User: What is the target, and where does the binder sit?

Expert: It is a DUF1292 domain-containing protein from Paenibacillus. The site spans strands bearing aromatic and aliphatic side chains, bordered by loops and helical residues rich in charge. All structures and binding changes here are a computational model's predictions, not observations.

User: The binder is an antibody Fv, and numbering is sequential along each chain.

Target: MIAYGGTELKELRFERMEARIEPRDEQWIDVEVRFRLADGSVPPEGFEELSALLICTHDGEIFDIVPQDEGRDCEFRFTESEKQQLRSFYEREVRHRIG

Starting binder: VH: EVQLVESGAEVKKPGSSVKVSCKASGYSFDSHLLHWVRQAPGQGLEWMGGIRLIIGKTYYAQKFQGRVTITADESTSTAYMELSSLRSEDTAVYYCARFSVRRHYVSEVWGQGTTVTVSS VL: QSALTQPASVSGSLGQSVTISCTGTSSDVGRLVAVSWYQQHPGKAPNLMIYETNRISGVSNRFSGSKSGNTASLTISGLQAEDEADYYCSSLSRSLLWVFGGGTKLTVL

A model of the two together, with the target as the first chain:
Amino acid sequence: MIAYGGTELKELRFERMEARIEPRDEQWIDVEVRFRLADGSVPPEGFEELSALLICTHDGEIFDIVPQDEGRDCEFRFTESEKQQLRSFYEREVRHRIG
Amino acid sequence: EVQLVESGAEVKKPGSSVKVSCKASGYSFDSHLLHWVRQAPGQGLEWMGGIRLIIGKTYYAQKFQGRVTITADESTSTAYMELSSLRSEDTAVYYCARFSVRRHYVSEVWGQGTTVTVSS
Amino acid sequence: QSALTQPASVSGSLGQSVTISCTGTSSDVGRLVAVSWYQQHPGKAPNLMIYETNRISGVSNRFSGSKSGNTASLTISGLQAEDEADYYCSSLSRSLLWVFGGGTKLTVL
């Protein structure tokens, strides 16, 4: 993950990812992804409950992939490797459930 | 605090090209949709196209397909819009805008606009 | 002609209310998905006021948005002199393509 200001990179590995699909409005679908951290990965200091929000169109295209703490916005972003893990899970397990 | 700063005004001849830049500060460049809107003198807003910074995917209005190219440079946090085969009716103010979606809100920040004048 | 139709002008007196309409020209409801409203003063960049029916942070509660069928509406109550501006609706399609309405000039009398 990358802190606001962009100074530290600590790559996370996700496992046992589960998705909750929650339509936001006629344009956006929220896909909340919960997971366990693998390979001794730990979130940045101060996190209570890390999860991912995938903001999607109703066509199933991912608009953005953002971290959350206790289901709220936070001042962090995922690295490209972390986004790719979430994107791969989404394409494999979630996208077909959006229609 | 998000800011978009566009390149300076340009005077161009018909048949040439223009490339307007849009430099972003105060946020991650790669997590948003950046799009271009022009406004001819006394006319309405006209969407030209955009780029999803996360994957580099571009979107173009049908009217501009084939004449406009939108690119981005992550290393400089700068997006570009290039319009080719310029005509007098391309005289306009060209805006860049950044659209963001968050869990509970959206936001959109605009550049100051770049005046492009096409005259012989 | 734009795919979104707005009246060319509207007027109202100080303290009154006005409503600006935005009608899609397509039967596809997706054309009016994520309808937004912009205010533009002369010589300035547009400013996003309303996304769907929600005011953007810092926008006065005198501005409200609504949608019924294929028509969206911006209502400005308690008109003030500074409300005199051009107003645009826009739609962001599910394929992430924007369309703007032709704009409405609001004159405050």

Each trial is compared with the parent, the best design so far. Does heavy-chain Y to A at position 59 push affinity up or down?

Expert: Down, by prediction, so the parent stays. This CDR-H2 tyrosine hydrogen-bonds to target E61, which alanine's side chain cannot do. Losing that bond is a plausible cause, but the variant cannot be placed reliably on the target.

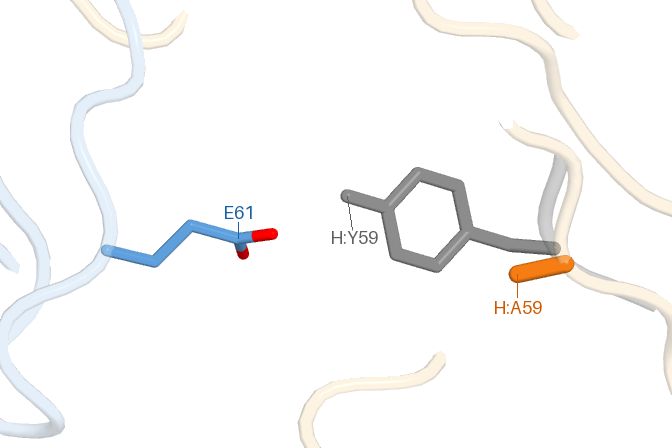
Heavy-chain Y to A at position 59, overlaid on the parent's pose near target E61, with the old side chain gray, the new orange and the target blue. Only one of the repeated predictions is pictured each time, with dashes for its possible hydrogen bonds; only those that persist from model to model count as bonds in the text.

User: With heavy-chain R to V at position 52, does the variant bind less or more avidly than the parent?

Expert: Far more avidly, the model predicts, and it becomes the parent. The CDR-H2 arginine forms a salt bridge with target E61 and hydrogen-bonds to the backbone of I62 and F63. Valine keeps only the packing against F63. Nearby, heavy-chain I54 gains packing with target I65 and a backbone hydrogen bond to R87.

A compact nonpolar residue may let the loop settle better. That apparently outweighs heavy-chain F99 leaving target W28 and heavy-chain E74 approaching the like-charged target E80.

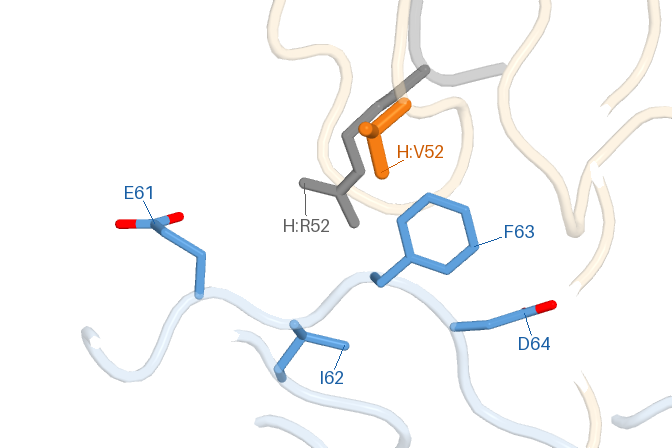
Heavy-chain R to V at position 52, with target E61, I62, F63 and D64.

User: Can a variant with heavy-chain S to I at position 100 and R to K at position 103 out-bind the parent?

Expert: Yes, it is predicted to, and both CDR-H3 mutations carry forward. Neither residue at 100 makes lasting target contact. At 103, lysine still rests against target L53, adds a backbone hydrogen bond to R24 and avoids arginine's closeness to the positive R20. Reduced repulsion may help, but neither mutation can be credited alone.

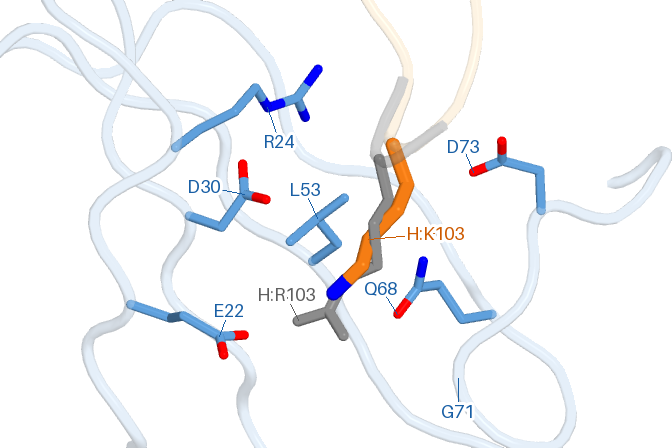
Heavy-chain R to K at position 103, with target residues including E22, R24 and L53.

User: How does light-chain L to E at position 96 affect the thermodynamic favourability of binding?

Expert: Computed favourability goes down sharply, so leucine stays. From CDR-L3 it lies against target W28 and T57, whereas glutamate finds no stable partner. Light-chain V33, L92 and S93 also lose their contacts with target Q27. A charge probably suits this largely nonpolar patch poorly.

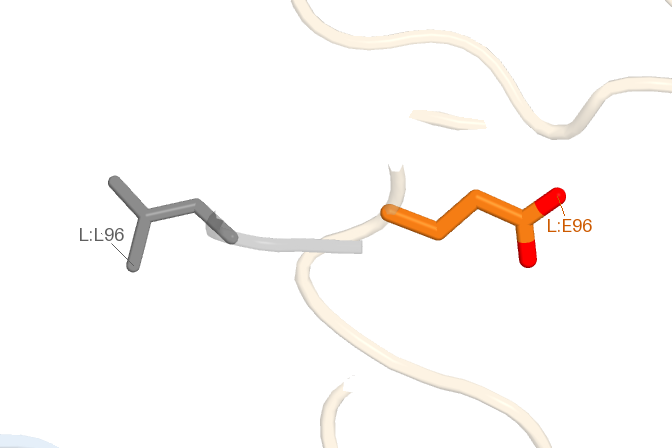
Light-chain L to E at position 96, with the parent overlaid on the variant's pose.

User: Imagine the parent with only heavy-chain V to P at position 101. How does its affinity compare?

Expert: Predicted affinity is much lower, and valine stays. This CDR-H3 residue nestles against target W28, I55 and F63. Proline gains a backbone hydrogen bond to target R24 but loses I55. Salt bridges from heavy-chain D30 and K57 and the backbone bond from heavy-chain I54 also vanish, suggesting that proline's constrained backbone shifts the wider fit.

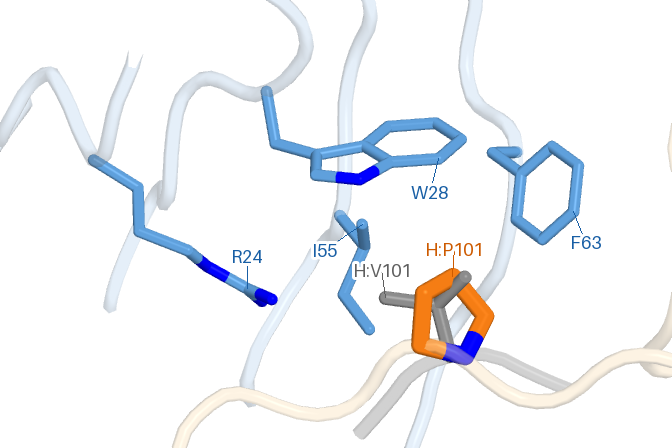
Heavy-chain V to P at position 101, with target R24, W28, I55 and F63.

User: Up, down or flat: how do heavy-chain V to W at position 52 and Y to K at position 105 together affect binding?

Expert: Steeply down in the prediction, so neither is kept. Valine touches only target F63, while tryptophan also reaches W28, T57 and I62, and heavy-chain I54 changes partners. In CDR-H3, lysine loses tyrosine's faint contact with target D73. The bulky ring may displace CDR-H2 despite its added contacts, though this trial cannot separate the mutations.

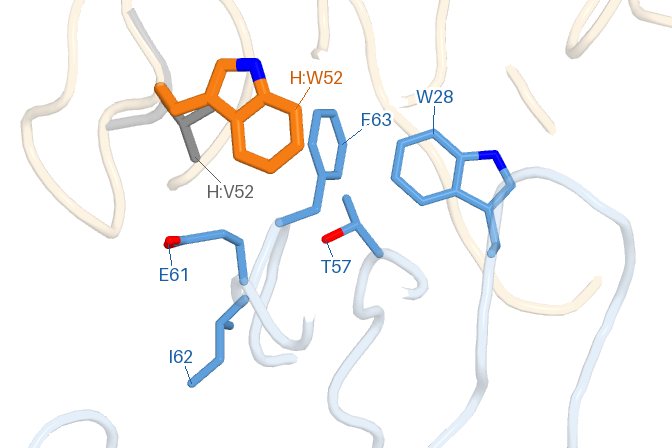
Heavy-chain V to W at position 52, with target W28, T57, E61, I62 and F63.

User: In your view, does heavy-chain Y to S at position 105 push affinity up or down?

Expert: Neither direction, it seems from the model, and the parent stands. Tyrosine only grazes target D73, and serine has no persistent contact. The ring looks dispensable, which casts suspicion on tryptophan in the previous trial, although lysine could behave differently from serine.

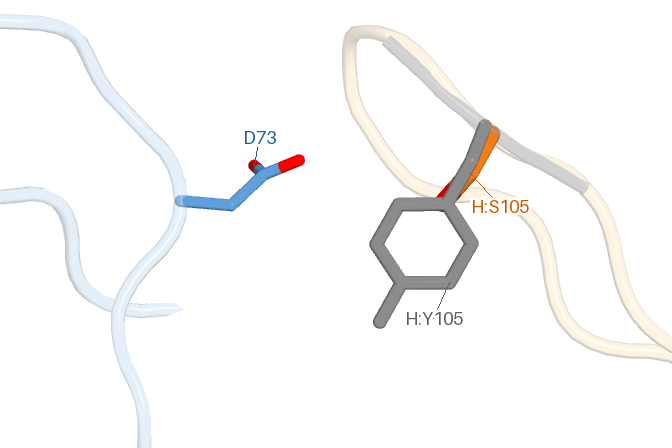
Heavy-chain Y to S at position 105, with target D73.

User: Does heavy-chain R to Q at position 102 make the antibody bind less or more avidly?

Expert: Less avidly, as modelled, so arginine stays. Glutamine preserves this CDR-H3 residue's backbone hydrogen bond to target R24 but loses the salt bridge with D64 and packing against V66. Heavy-chain V101 also loses target I55, and heavy-chain K103 its bond to target R24. Arginine's charge and reach probably anchor the loop.

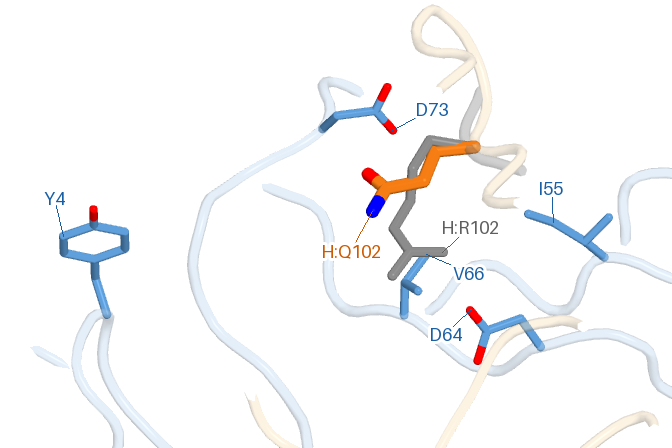
Heavy-chain R to Q at position 102, with target residues including I55, D64 and V66.

User: Can the variant with heavy-chain S to T at position 28 out-bind the parent?

Expert: No, the prediction is a tie, and serine stays. This CDR-H1 serine has no consistent contact in the parent, and threonine merely brushes target R77, so the extra methyl group seems to add little.

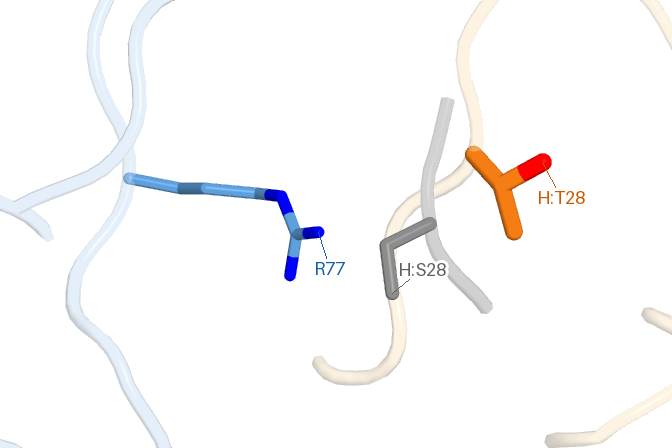
Heavy-chain S to T at position 28, with target R77.

User: How is the favourability of binding affected by heavy-chain L to R at position 33 plus light-chain S to P at position 93?

Expert: It is predicted to fall greatly, and both are dropped. The CDR-H1 leucine presses against target F63, and the CDR-L3 serine makes a backbone hydrogen bond to target Q27. Arginine could bring charge into a hydrophobic contact, and proline could distort its loop. With no trustworthy structure for this complex, both explanations are conjecture.

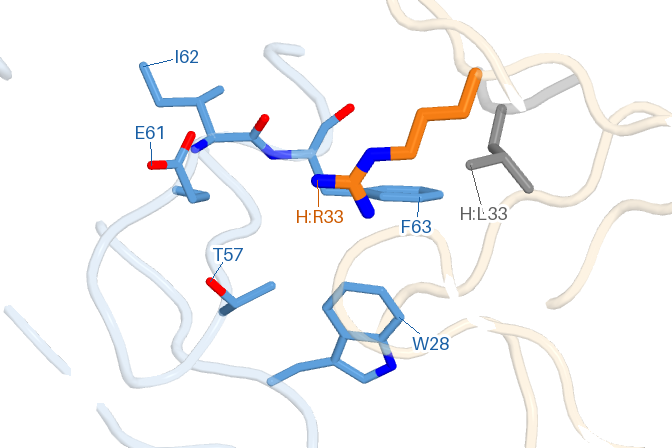
Heavy-chain L to R at position 33, overlaid on the parent's pose, with target residues including W28, T57 and F63.

User: Suppose the only difference from the parent is heavy-chain H to G at position 32. How does affinity compare?

Expert: Expected affinity is higher, making this the new parent. The CDR-H1 histidine hardly reaches target D64, whereas glycine makes a backbone hydrogen bond to it. Removing the side chain may let the main chain approach or turn toward that acid.

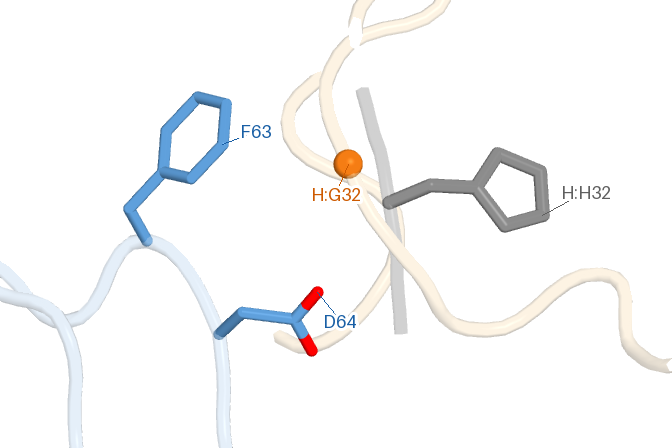
Heavy-chain H to G at position 32, with target F63 and D64.

User: Up, down or flat: what does heavy-chain K to P at position 103 do to binding?

Expert: Flat, by computation, so lysine stays. Proline keeps the packing against target L53 but loses the backbone bond to R24. Other changes may cancel out: heavy-chain Y59 gains a hydrogen bond to target E61, for example, while heavy-chain S31 loses one to target D64.

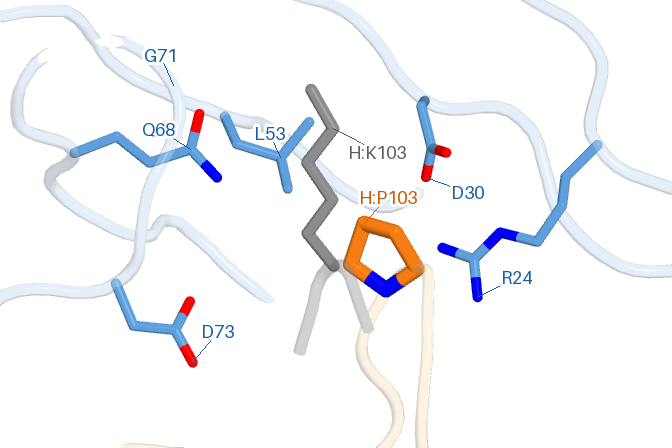
Heavy-chain K to P at position 103, with target residues including R24 and L53.

User: Which way does heavy-chain K to L at position 103 push affinity?

Expert: Neither way, the model suggests, and the parent is unchanged. Leucine retains both the backbone bond to target R24 and the contact with L53. Lysine, proline and leucine all meet L53 and fare alike, so positive charge appears unnecessary here.

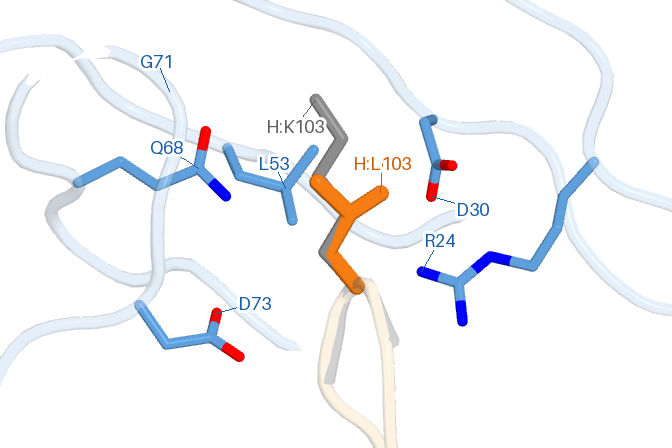
Heavy-chain K to L at position 103, with target residues including R24 and L53.

User: With heavy-chain D to K at position 30, does the variant bind less or more avidly?

Expert: Equally avidly, in the prediction, so aspartate stays. This CDR-H1 acid pairs with target K83 but sits near the negative E80. Lysine instead forms a salt bridge with E80 and a backbone hydrogen bond to K83. This mixed patch seems to offer either charge a partner.

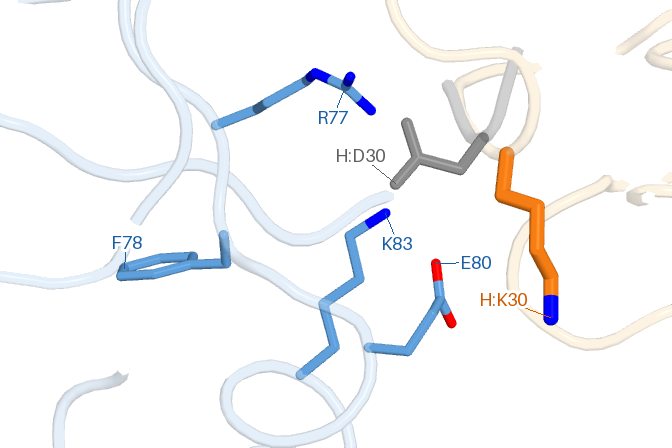
Heavy-chain D to K at position 30, with target R77, F78, E80 and K83.

User: Can heavy-chain D to E at position 30 with light-chain S to E at position 93 out-bind the parent?

Expert: No, the modelled affinity ties, and neither is kept. Heavy-chain E30 adds a salt bridge with target R77, keeps K83 and remains near E80. Light-chain E93 trades the backbone bond to target Q27 for a glancing contact. Gain and loss may offset each other, or both may be small.

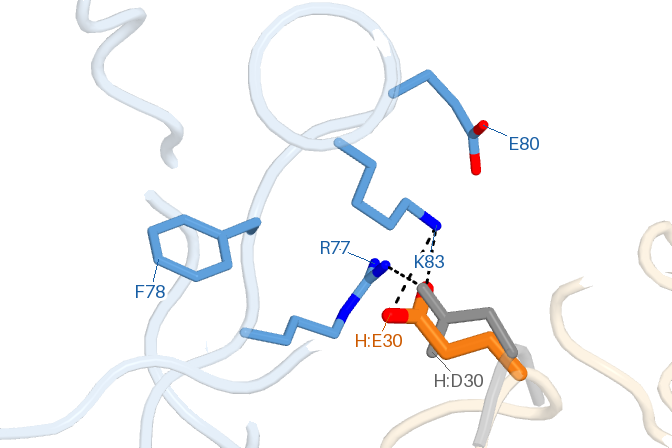
Heavy-chain D to E at position 30, with target R77, F78, E80 and K83.

User: Which design is best overall?

Expert: The one with heavy-chain R to V at position 52, S to I at position 100, R to K at position 103 and H to G at position 32. It is predicted to bind far better than the start, with a confidently modelled interface.

Final binder: VH: EVQLVESGAEVKKPGSSVKVSCKASGYSFDSGLLHWVRQAPGQGLEWMGGIVLIIGKTYYAQKFQGRVTITADESTSTAYMELSSLRSEDTAVYYCARFIVRKHYVSEVWGQGTTVTVSS VL: QSALTQPASVSGSLGQSVTISCTGTSSDVGRLVAVSWYQQHPGKAPNLMIYETNRISGVSNRFSGSKSGNTASLTISGLQAEDEADYYCSSLSRSLLWVFGGGTKLTVL

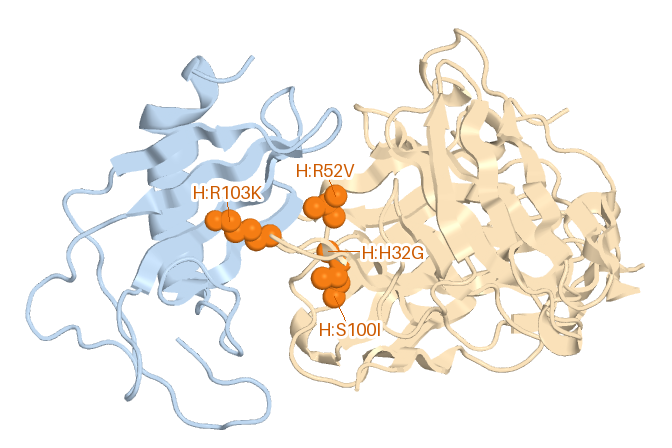
The whole final complex, with the target pale blue, the binder pale orange and side chains that differ from the start as orange spheres.

User: What does this target want from a binder?

Expert: The predictions favour modestly sized nonpolar side chains over target W28, I55, T57 and F63, supplied by heavy-chain V52 and V101, light-chain L96 and probably heavy-chain L33. Around that core, they favour heavy-chain R102 and the backbone of G32 engaging target D64, and heavy-chain Y59 near target E61. Heavy-chain positions 28, 30, 103 and 105 tolerate the single mutations tried.

They argue against glutamate at light-chain 96, proline at heavy-chain 101, losing the salt bridge at heavy-chain 102, and arginine or probably tryptophan at heavy-chain 52, where a compact fit seems to matter more than extra contacts.